User: A glutamate in a loop of this acyltransferase from the Vibrio harveyi group pairs with an arginine in a nanobody's CDR3. I want to explore the interface around it.

The target is: MVKKINLSRFIVKLINKIILSYQNLKLTGDDPVSIYGAFDLVKGEKFSYSNGLSINHNVYINASGGVSLGENVSLSAHCQIISTGLVFKDKKLMNDHYQEEIIIGNNVQIGAGAIVLPGVKICDNVIVAAGAVVSRSIVEPGIYIGVPCRKAS

The starting nanobody, numbered sequentially rather than by an antibody scheme, is: EVQLVESGGGLVQAGGSLRLSCAASGRSIVLYDMGWFRQAPGKERTFVARIEGSGGNTYYADSVKGRFTISRDNAKNTVYLQMNSLKPEDTAIYYCAALDRLRDSPEYQYWGQGTQVTVSS

Folding the sequences together gives this model.
């Protein structure tokens, strides 16, 4: 039986390989990263990470205020790590930005579509559930759900 | 928690150079601001240099500016202190220290055992 080459399948695989290779160029560290799809990184020079990082499709990382990730951090699809925002003062949206560092410890999963807000610190051994909004630092290991997120169980 | 082990100390002539290493284990130094301190015989321990975890900003005591360079290699989990143009006044035990950025405390919580640097005339 003669095996046929599927040119459409070959072209798609080549494009995906190029896309994934390009994503790795956004990162300046030496540790290997598991990259599963295209992601966005703003101010990558202020982004630090460690061994075992995985980044899924459509992750957004704004490191303008600094973002530091410990070991074995998993960033699930469409999650957002946002270290900056616009100032709101005296009932007015200002044209000024504030920037606050985000620090995430070891063995943390940021669930699909979850959002980590400026200034949040997350301790080791935490799961942030899909779609959760982390607006305050997490100081105890566990599973956090909801908007704003809270410890489940 | 993080454990710190300094190395690279020794005896050197004035005007010479040494490179100190601080090997960290247990946690990634990405999560810490790292620093070097020194203690001369009969004196209090004093600040030498600090490198922040994000952004890589460095800070130096006035007595070492221009002569010492702190750096970090996150992949090797190691912090370095390059000491050039050494003077007899630099003779001290040099300590590596880590400030846990996840804690709400300004004080360095983790310390190495120290490495002796002796600068002879």
């Amino acid at each position: 039986m003669v095996k046929k080459i599927n040119l459409s399948r070959f072209i798609v695989k080549l494009i995906n390989k190029i896309i994934l290779s390009y994503q790795n160029l956004k990162l300046t560290g030496d540790d290997p990263v598991s990259i599963y799809g295209a992601f966005d990184l703003v101010k990558g020079e202020k982004f630090s990470y460690s061994n075992g990082l995985s980044i899924n499709h459509n992750v957004y990382i704004n490191a303008s205020g600094g973002v530091s990730l410990g070991e074995n951090v998993s960033l699930s699809a469409h999650c957002q790590i946002i270290s900056t925002g616009l100032v709101f003062k005296d009932k007015k949206l200002m044209n000024d930005h504030y920037q606050e560092e985000i620090i995430i410890g070891n063995n943390v999963q940021i669930g699909a579509g979850a959002i980590v807000l400026p200034g949040v610190k997350i301790c080791d051994n935490v799961i942030v559930a899909a779609g959760a909004v982390v607006s305050r630092s997490i100081v105890e290991p566990g599973i956090y759900i909801g908007v704003p997120c809270r410890k489940a169980s | 928690e993080v454990q710190l082990v300094e190395s690279g100390g020794g005896l050197v002539q004035a005007g010479g150079s040494l490179r100190l290493s601080c090997a960290a284990s247990g946690r990634s130094i990405v999560l810490y601001d790292m620093g070097w301190f020194r203690q001369a015989p009969g004196k209090e321990r004093t600040f030498v240099a600090r490198i922040e975890g994000s952004g890589g900003n460095t800070y130096y005591a006035d007595s070492v500016k221009g002569r010492f360079t702190i750096s970090r290699d996150n992949a090797k989990n190691t912090v370095y202190l390059q000491m050039n143009s050494l003077k007899p006044e630099d003779t001290a035990i040099y300590y590596c220290a880590a400030l846990d950025r996840l804690r709400d405390s300004p004080e360095y919580q983790y310390w190495g055992q120290g490495t002796q640097v002796t600068v002879s005339s």

Expert: That glutamate is target E101, beside short strands carrying S68 and I103. Every structure and binding verdict here comes from computation, not experiment.

User: Binder S54 in CDR2 grazes target K46, G66, S68 and E101. Does S54→A retain less affinity?

Expert: No, predicted affinity is about the same. Alanine rests against target G66, and the hydroxyl seems dispensable. The starting sequence remains the working design.

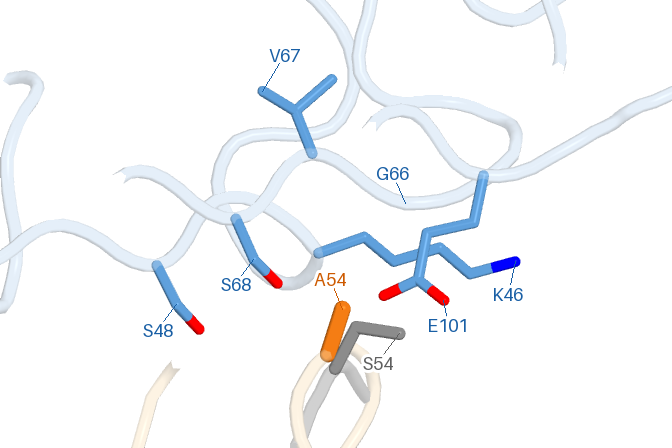
S54→A near target K46, G66 and E101, with the old side chain gray, the new orange and target residues blue. Only one of the repeated predictions is pictured each time, with dashes for its possible hydrogen bonds; the text goes by what most predictions agree on, which may be fewer bonds.

User: Binder R27 in CDR1 forms a salt bridge with target D124. Binder R101 pairs with target E101, touches I103, and hydrogen-bonds to S68 and, through backbone, K121. Should I expect R27→Y with R101→K to boost binding?

Expert: No, expect a steep decline, with no reliable complex predicted. Lysine keeps its charge while tyrosine does not, making position 27 the likelier culprit.

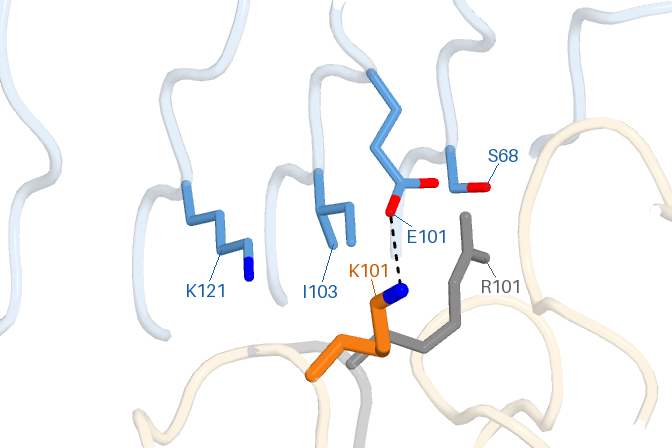
R101→K beside target S68, E101, I103 and K121.

User: Binder S28 hydrogen-bonds to target S50, and binder L102 lies against target I103 and K121. Tell me whether S28→G, S54→P, R101→K and L102→Y leave binding better or worse.

Expert: Far worse, by prediction, and the pose is uncertain. Glycine removes a hydroxyl, proline constrains the backbone and tyrosine adds bulk; any could contribute.

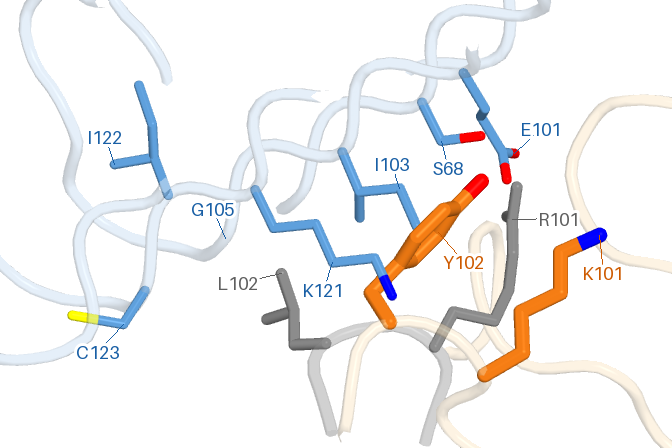
L102→Y and R101→K overlaid on the earlier pose, near target E101, I103 and K121.

User: Binder G53 brushes target S48 and S68. Does a candidate with G53→H, R27→Y, S28→H and R101→H lose affinity?

Expert: Yes, predicted affinity falls sharply, with no dependable pose. Histidine is mostly neutral, so both arginine salt bridges probably disappear.

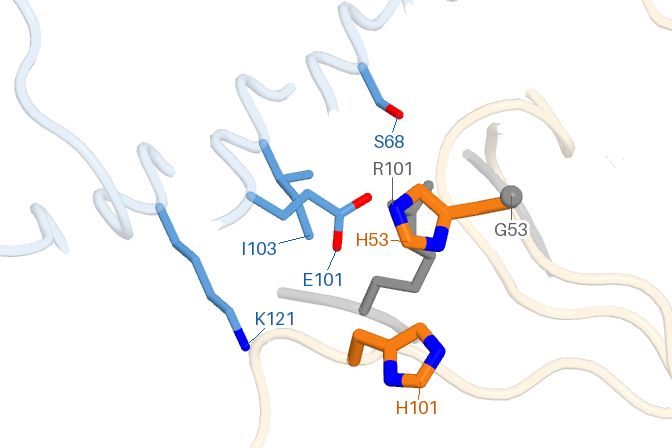
R101→H and G53→H overlaid on the earlier pose, near target S68 and E101.

User: Binder L31 sits against target G70 and G105. Does combining L31→M, R27→F, G53→A and L102→R retain less affinity?

Expert: Yes, much less is predicted, and no convincing complex emerges. Phenylalanine cannot pair with target D124, and the new arginine may repel target K121.

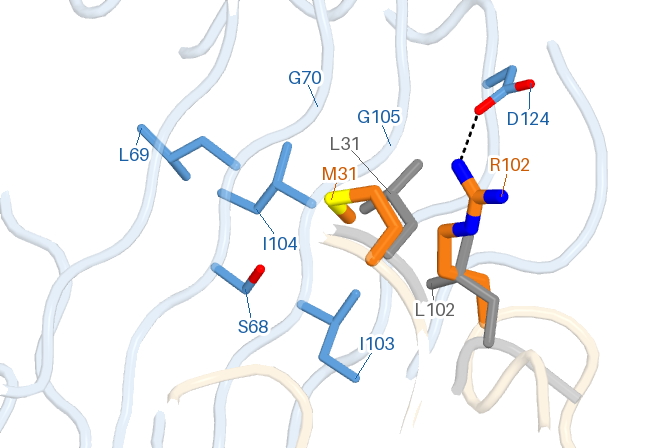
L31→M and L102→R near target G70, I103 and G105.

User: Binder V30 nestles against target S48 and S68. Should I expect a boost from V30→M, L31→F, S54→D and R101→K?

Expert: No, expect a large decline, without a trustworthy pose. Larger CDR1 residues may crowd the surface, or aspartate may repel target E101.

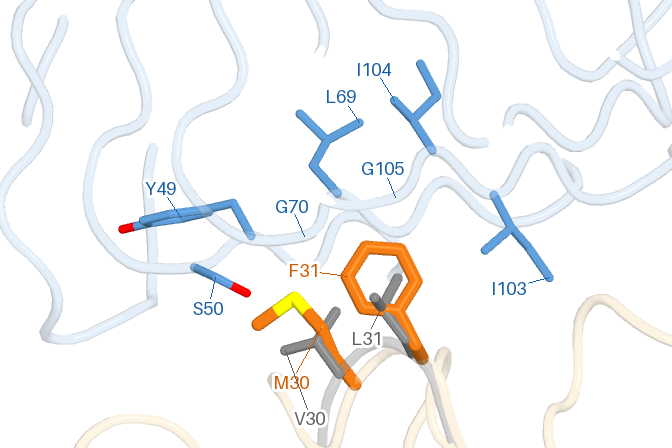
L31→F and V30→M overlaid on the earlier pose, near target Y49, G70 and G105.

User: Take R27→K, at the bridge to target D124, with L102→N, beside target I103. Better or worse?

Expert: Much worse in the prediction, with placement unresolved. Lysine may lack arginine's reach, or asparagine may sacrifice hydrophobic contact. These candidates all leave the working design unchanged.

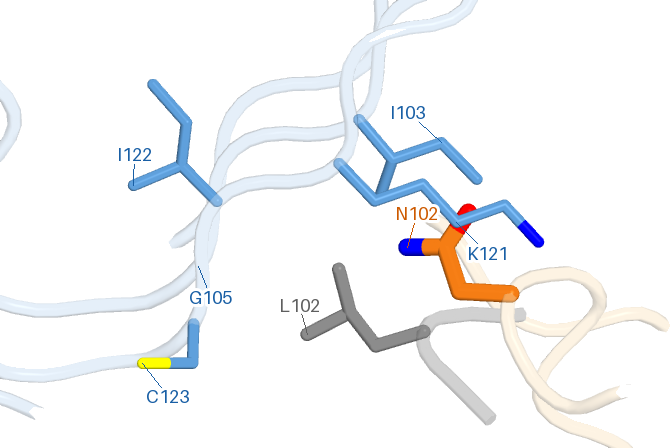
L102→N overlaid on the earlier pose, near target I103 and K121.

User: Binder G55 in CDR2 has no lasting target contact. Does G55→A lose affinity?

Expert: No, it gains predicted affinity and joins the working design. The methyl meets target K46, and binder S54 gains a backbone hydrogen bond to target E101. Alanine plausibly steadies the loop.

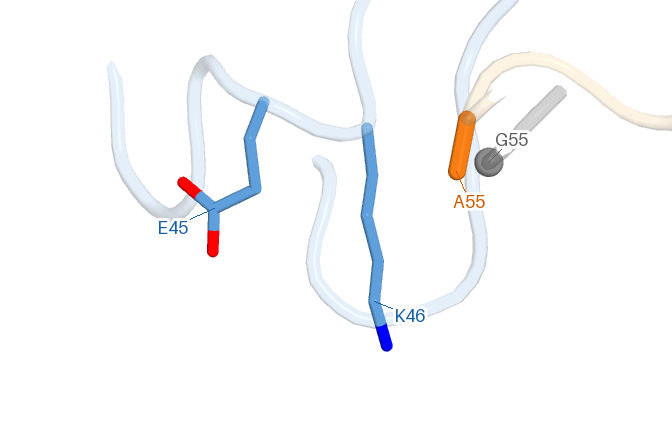
G55→A beside target E45 and K46.

User: Binder S54 now touches target G66 and makes hydrogen bonds involving backbone with K46, S48 and E101. Does S54→T, with R27→L at the D124 bridge, retain less affinity?

Expert: Yes, far less is predicted, with no credible pose, so both are dropped. Leucine removes the charge, and threonine's branch may crowd CDR2.

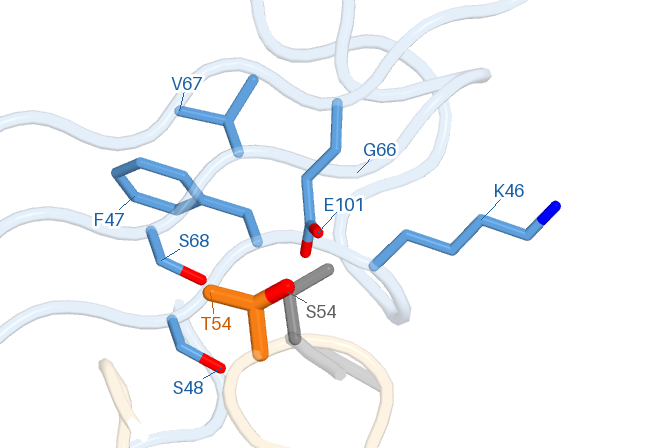
S54→T overlaid on the earlier pose, near target K46, S48, G66 and E101.

User: Binder E52 and L99 have no steady target contacts, unlike V30 and L31 in CDR1. Should I expect V30→I, L31→F, E52→Y and L99→E to boost binding?

Expert: No, expect a severe decline and an uncertain complex; none is kept. CDR1 crowding is again plausible, though no replacement is isolated.

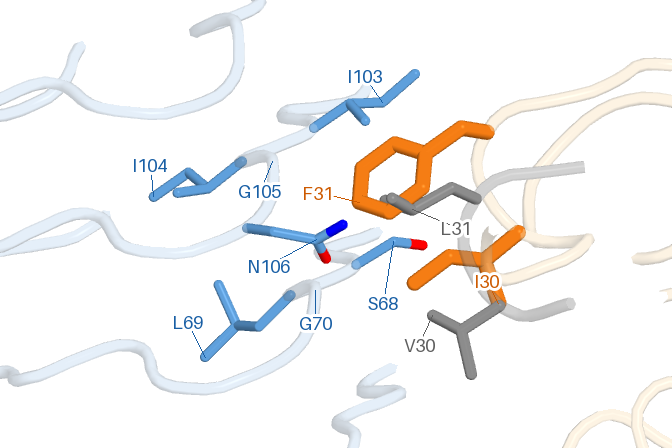
L31→F and V30→I near target S68, G70 and G105.

User: Tell me whether V30→Y alone, where valine meets target S48 and S68, leaves binding better or worse.

Expert: Far worse, as modelled, so valine stays. No reliable pose remains, suggesting the ring is too large for this spot.

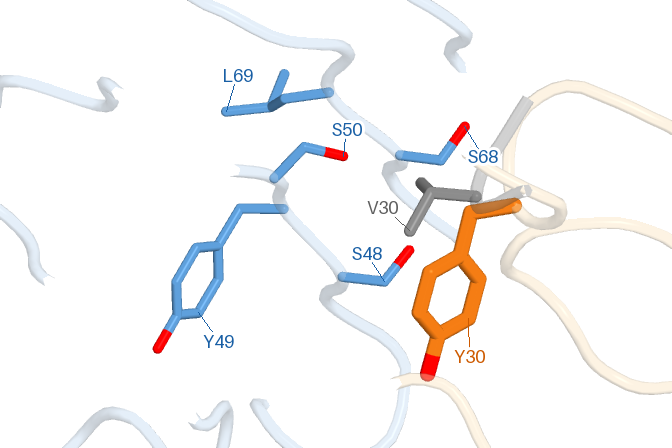
V30→Y near target S48, Y49 and S68.

User: Does S28→T, at the hydrogen bond to target S50, lose affinity?

Expert: No, predicted affinity is roughly preserved. Threonine keeps the bond and leans against target S50, G70 and E71, apparently to little benefit. The working design keeps serine.

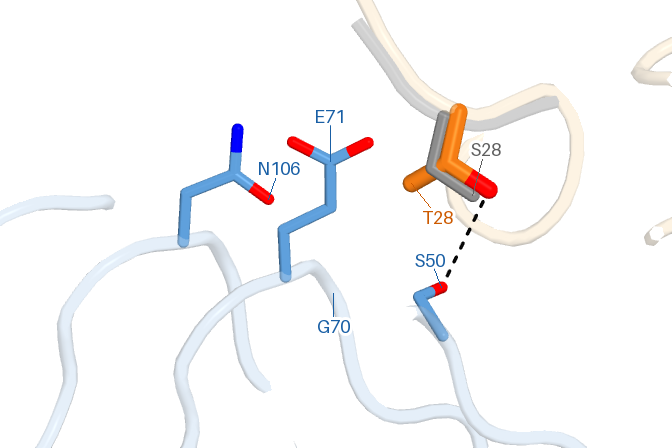
S28→T near target S50, G70 and E71.

User: Now combine S54→A, within the network around target K46, S48 and E101, with L99→N, which lacks a steady partner. Does this retain less affinity?

Expert: No, it is predicted to hold more, and both carry forward. Alanine loses the hydrogen bond to target K46's backbone but touches K46 and G66 and keeps the backbone bonds to S48 and E101. N99 finds no steady partner. Since S54→A was neutral earlier, the gain may involve N99 or neighbouring A55; the contacts do not settle it.

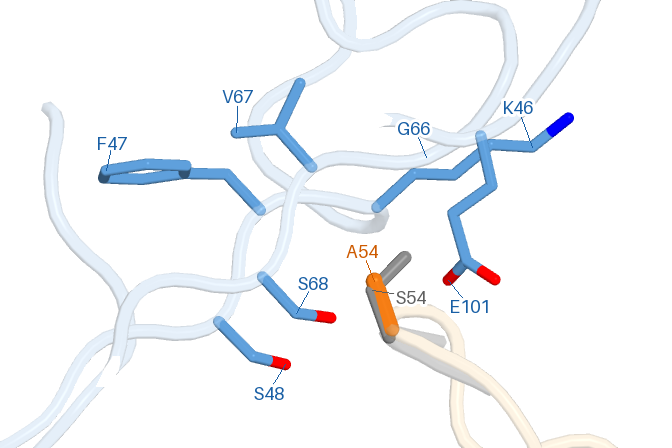
S54→A near target K46, S48, G66 and E101.

User: Binder R103 only skims target K121. Should I expect a boost from R103→K, together with E52→V, S28→T beside target S50 and R101→K at the E101 bridge?

Expert: Yes, a boost is predicted, and all four enter the working design. Binder K101 keeps arginine's contacts, so lysine alone is unlikely to explain the earlier declines. T28 keeps its hydrogen bond and adds packing with target S50, K103 still skims target K121, and V52 has no steady contact. No single replacement can take the credit.

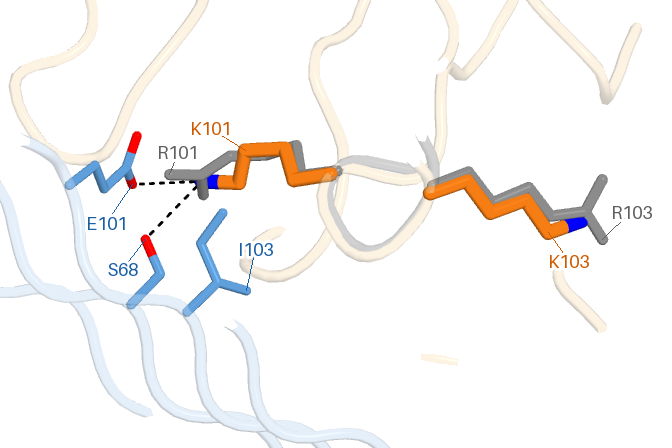
R101→K and R103→K near target S68, E101 and I103.

User: Binder A54 fits against target K46 and G66, and R27 still pairs with target D124. Are R27→Y and A54→L together better or worse?

Expert: Much worse by prediction, with no settled pose, so neither is kept. The lost bridge, leucine's bulk or both could be responsible.

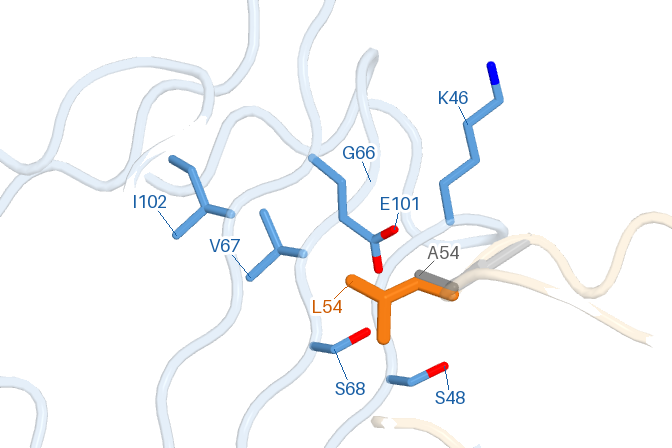
A54→L overlaid on the earlier pose, near target K46, G66 and E101.

User: Does V30→L, against target S48 and S68, lose affinity?

Expert: Yes, predicted affinity drops greatly. Leucine touches target S48 and Y49 rather than S68, binder T28 loses its hold on target S50, and framework D73 no longer sits near the like-charged target D30. The longer side chain probably displaces CDR1, so valine stays.

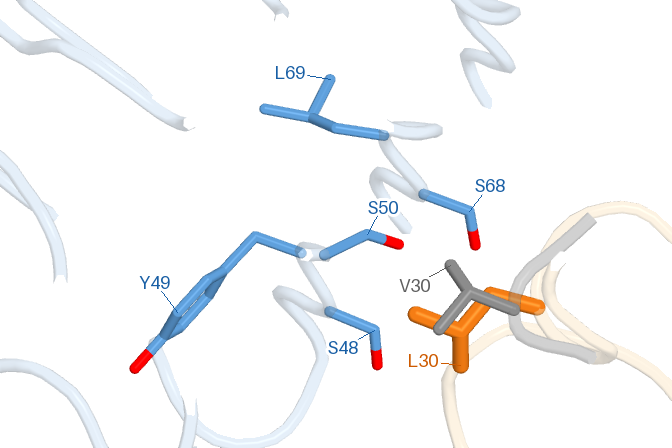
V30→L near target S48, Y49, S50 and S68.

User: Which design comes out best, and what does this target want?

Expert: The best carries S28→T, E52→V, S54→A, G55→A, L99→N, R101→K and R103→K. Its modelled interface is confident, and its predicted binding is far better than the start's.

Its sequence is: EVQLVESGGGLVQAGGSLRLSCAASGRTIVLYDMGWFRQAPGKERTFVARIVGAAGNTYYADSVKGRFTISRDNAKNTVYLQMNSLKPEDTAIYYCAANDKLKDSPEYQYWGQGTQVTVSS

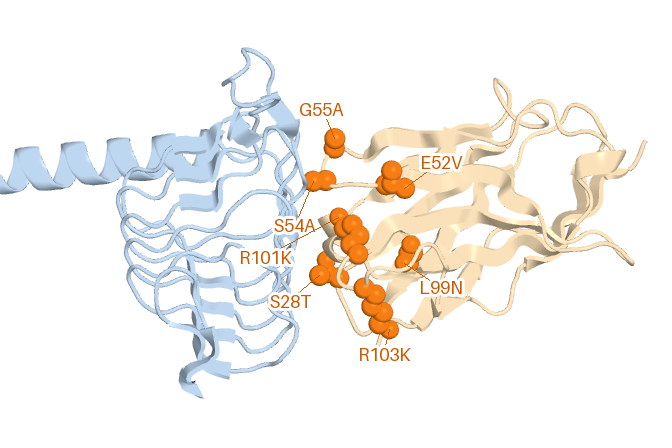
The final complex, target pale blue and binder pale orange, with changed side chains as orange spheres.

The predictions favor complementary charges: binder R27 opposite target D124, lysine or arginine at binder 101 opposite target E101, and binder D104 opposite target K121. In CDR1 they favor serine or threonine at 28 for target S50 and compact valine at 30 between target S48 and S68. CDR2 suits small residues, with alanine or serine at 54 and alanine at 55 against target K46. Binder L31 covers target G70 and G105, while L102 supplies hydrophobic contact with target I103 and K121.

The clearest thing to avoid is enlarging binder position 30. Replacing binder R27, L31, G53 or L102 also looks risky, as does going beyond alanine or serine at 54, although those changes only appear in combinations.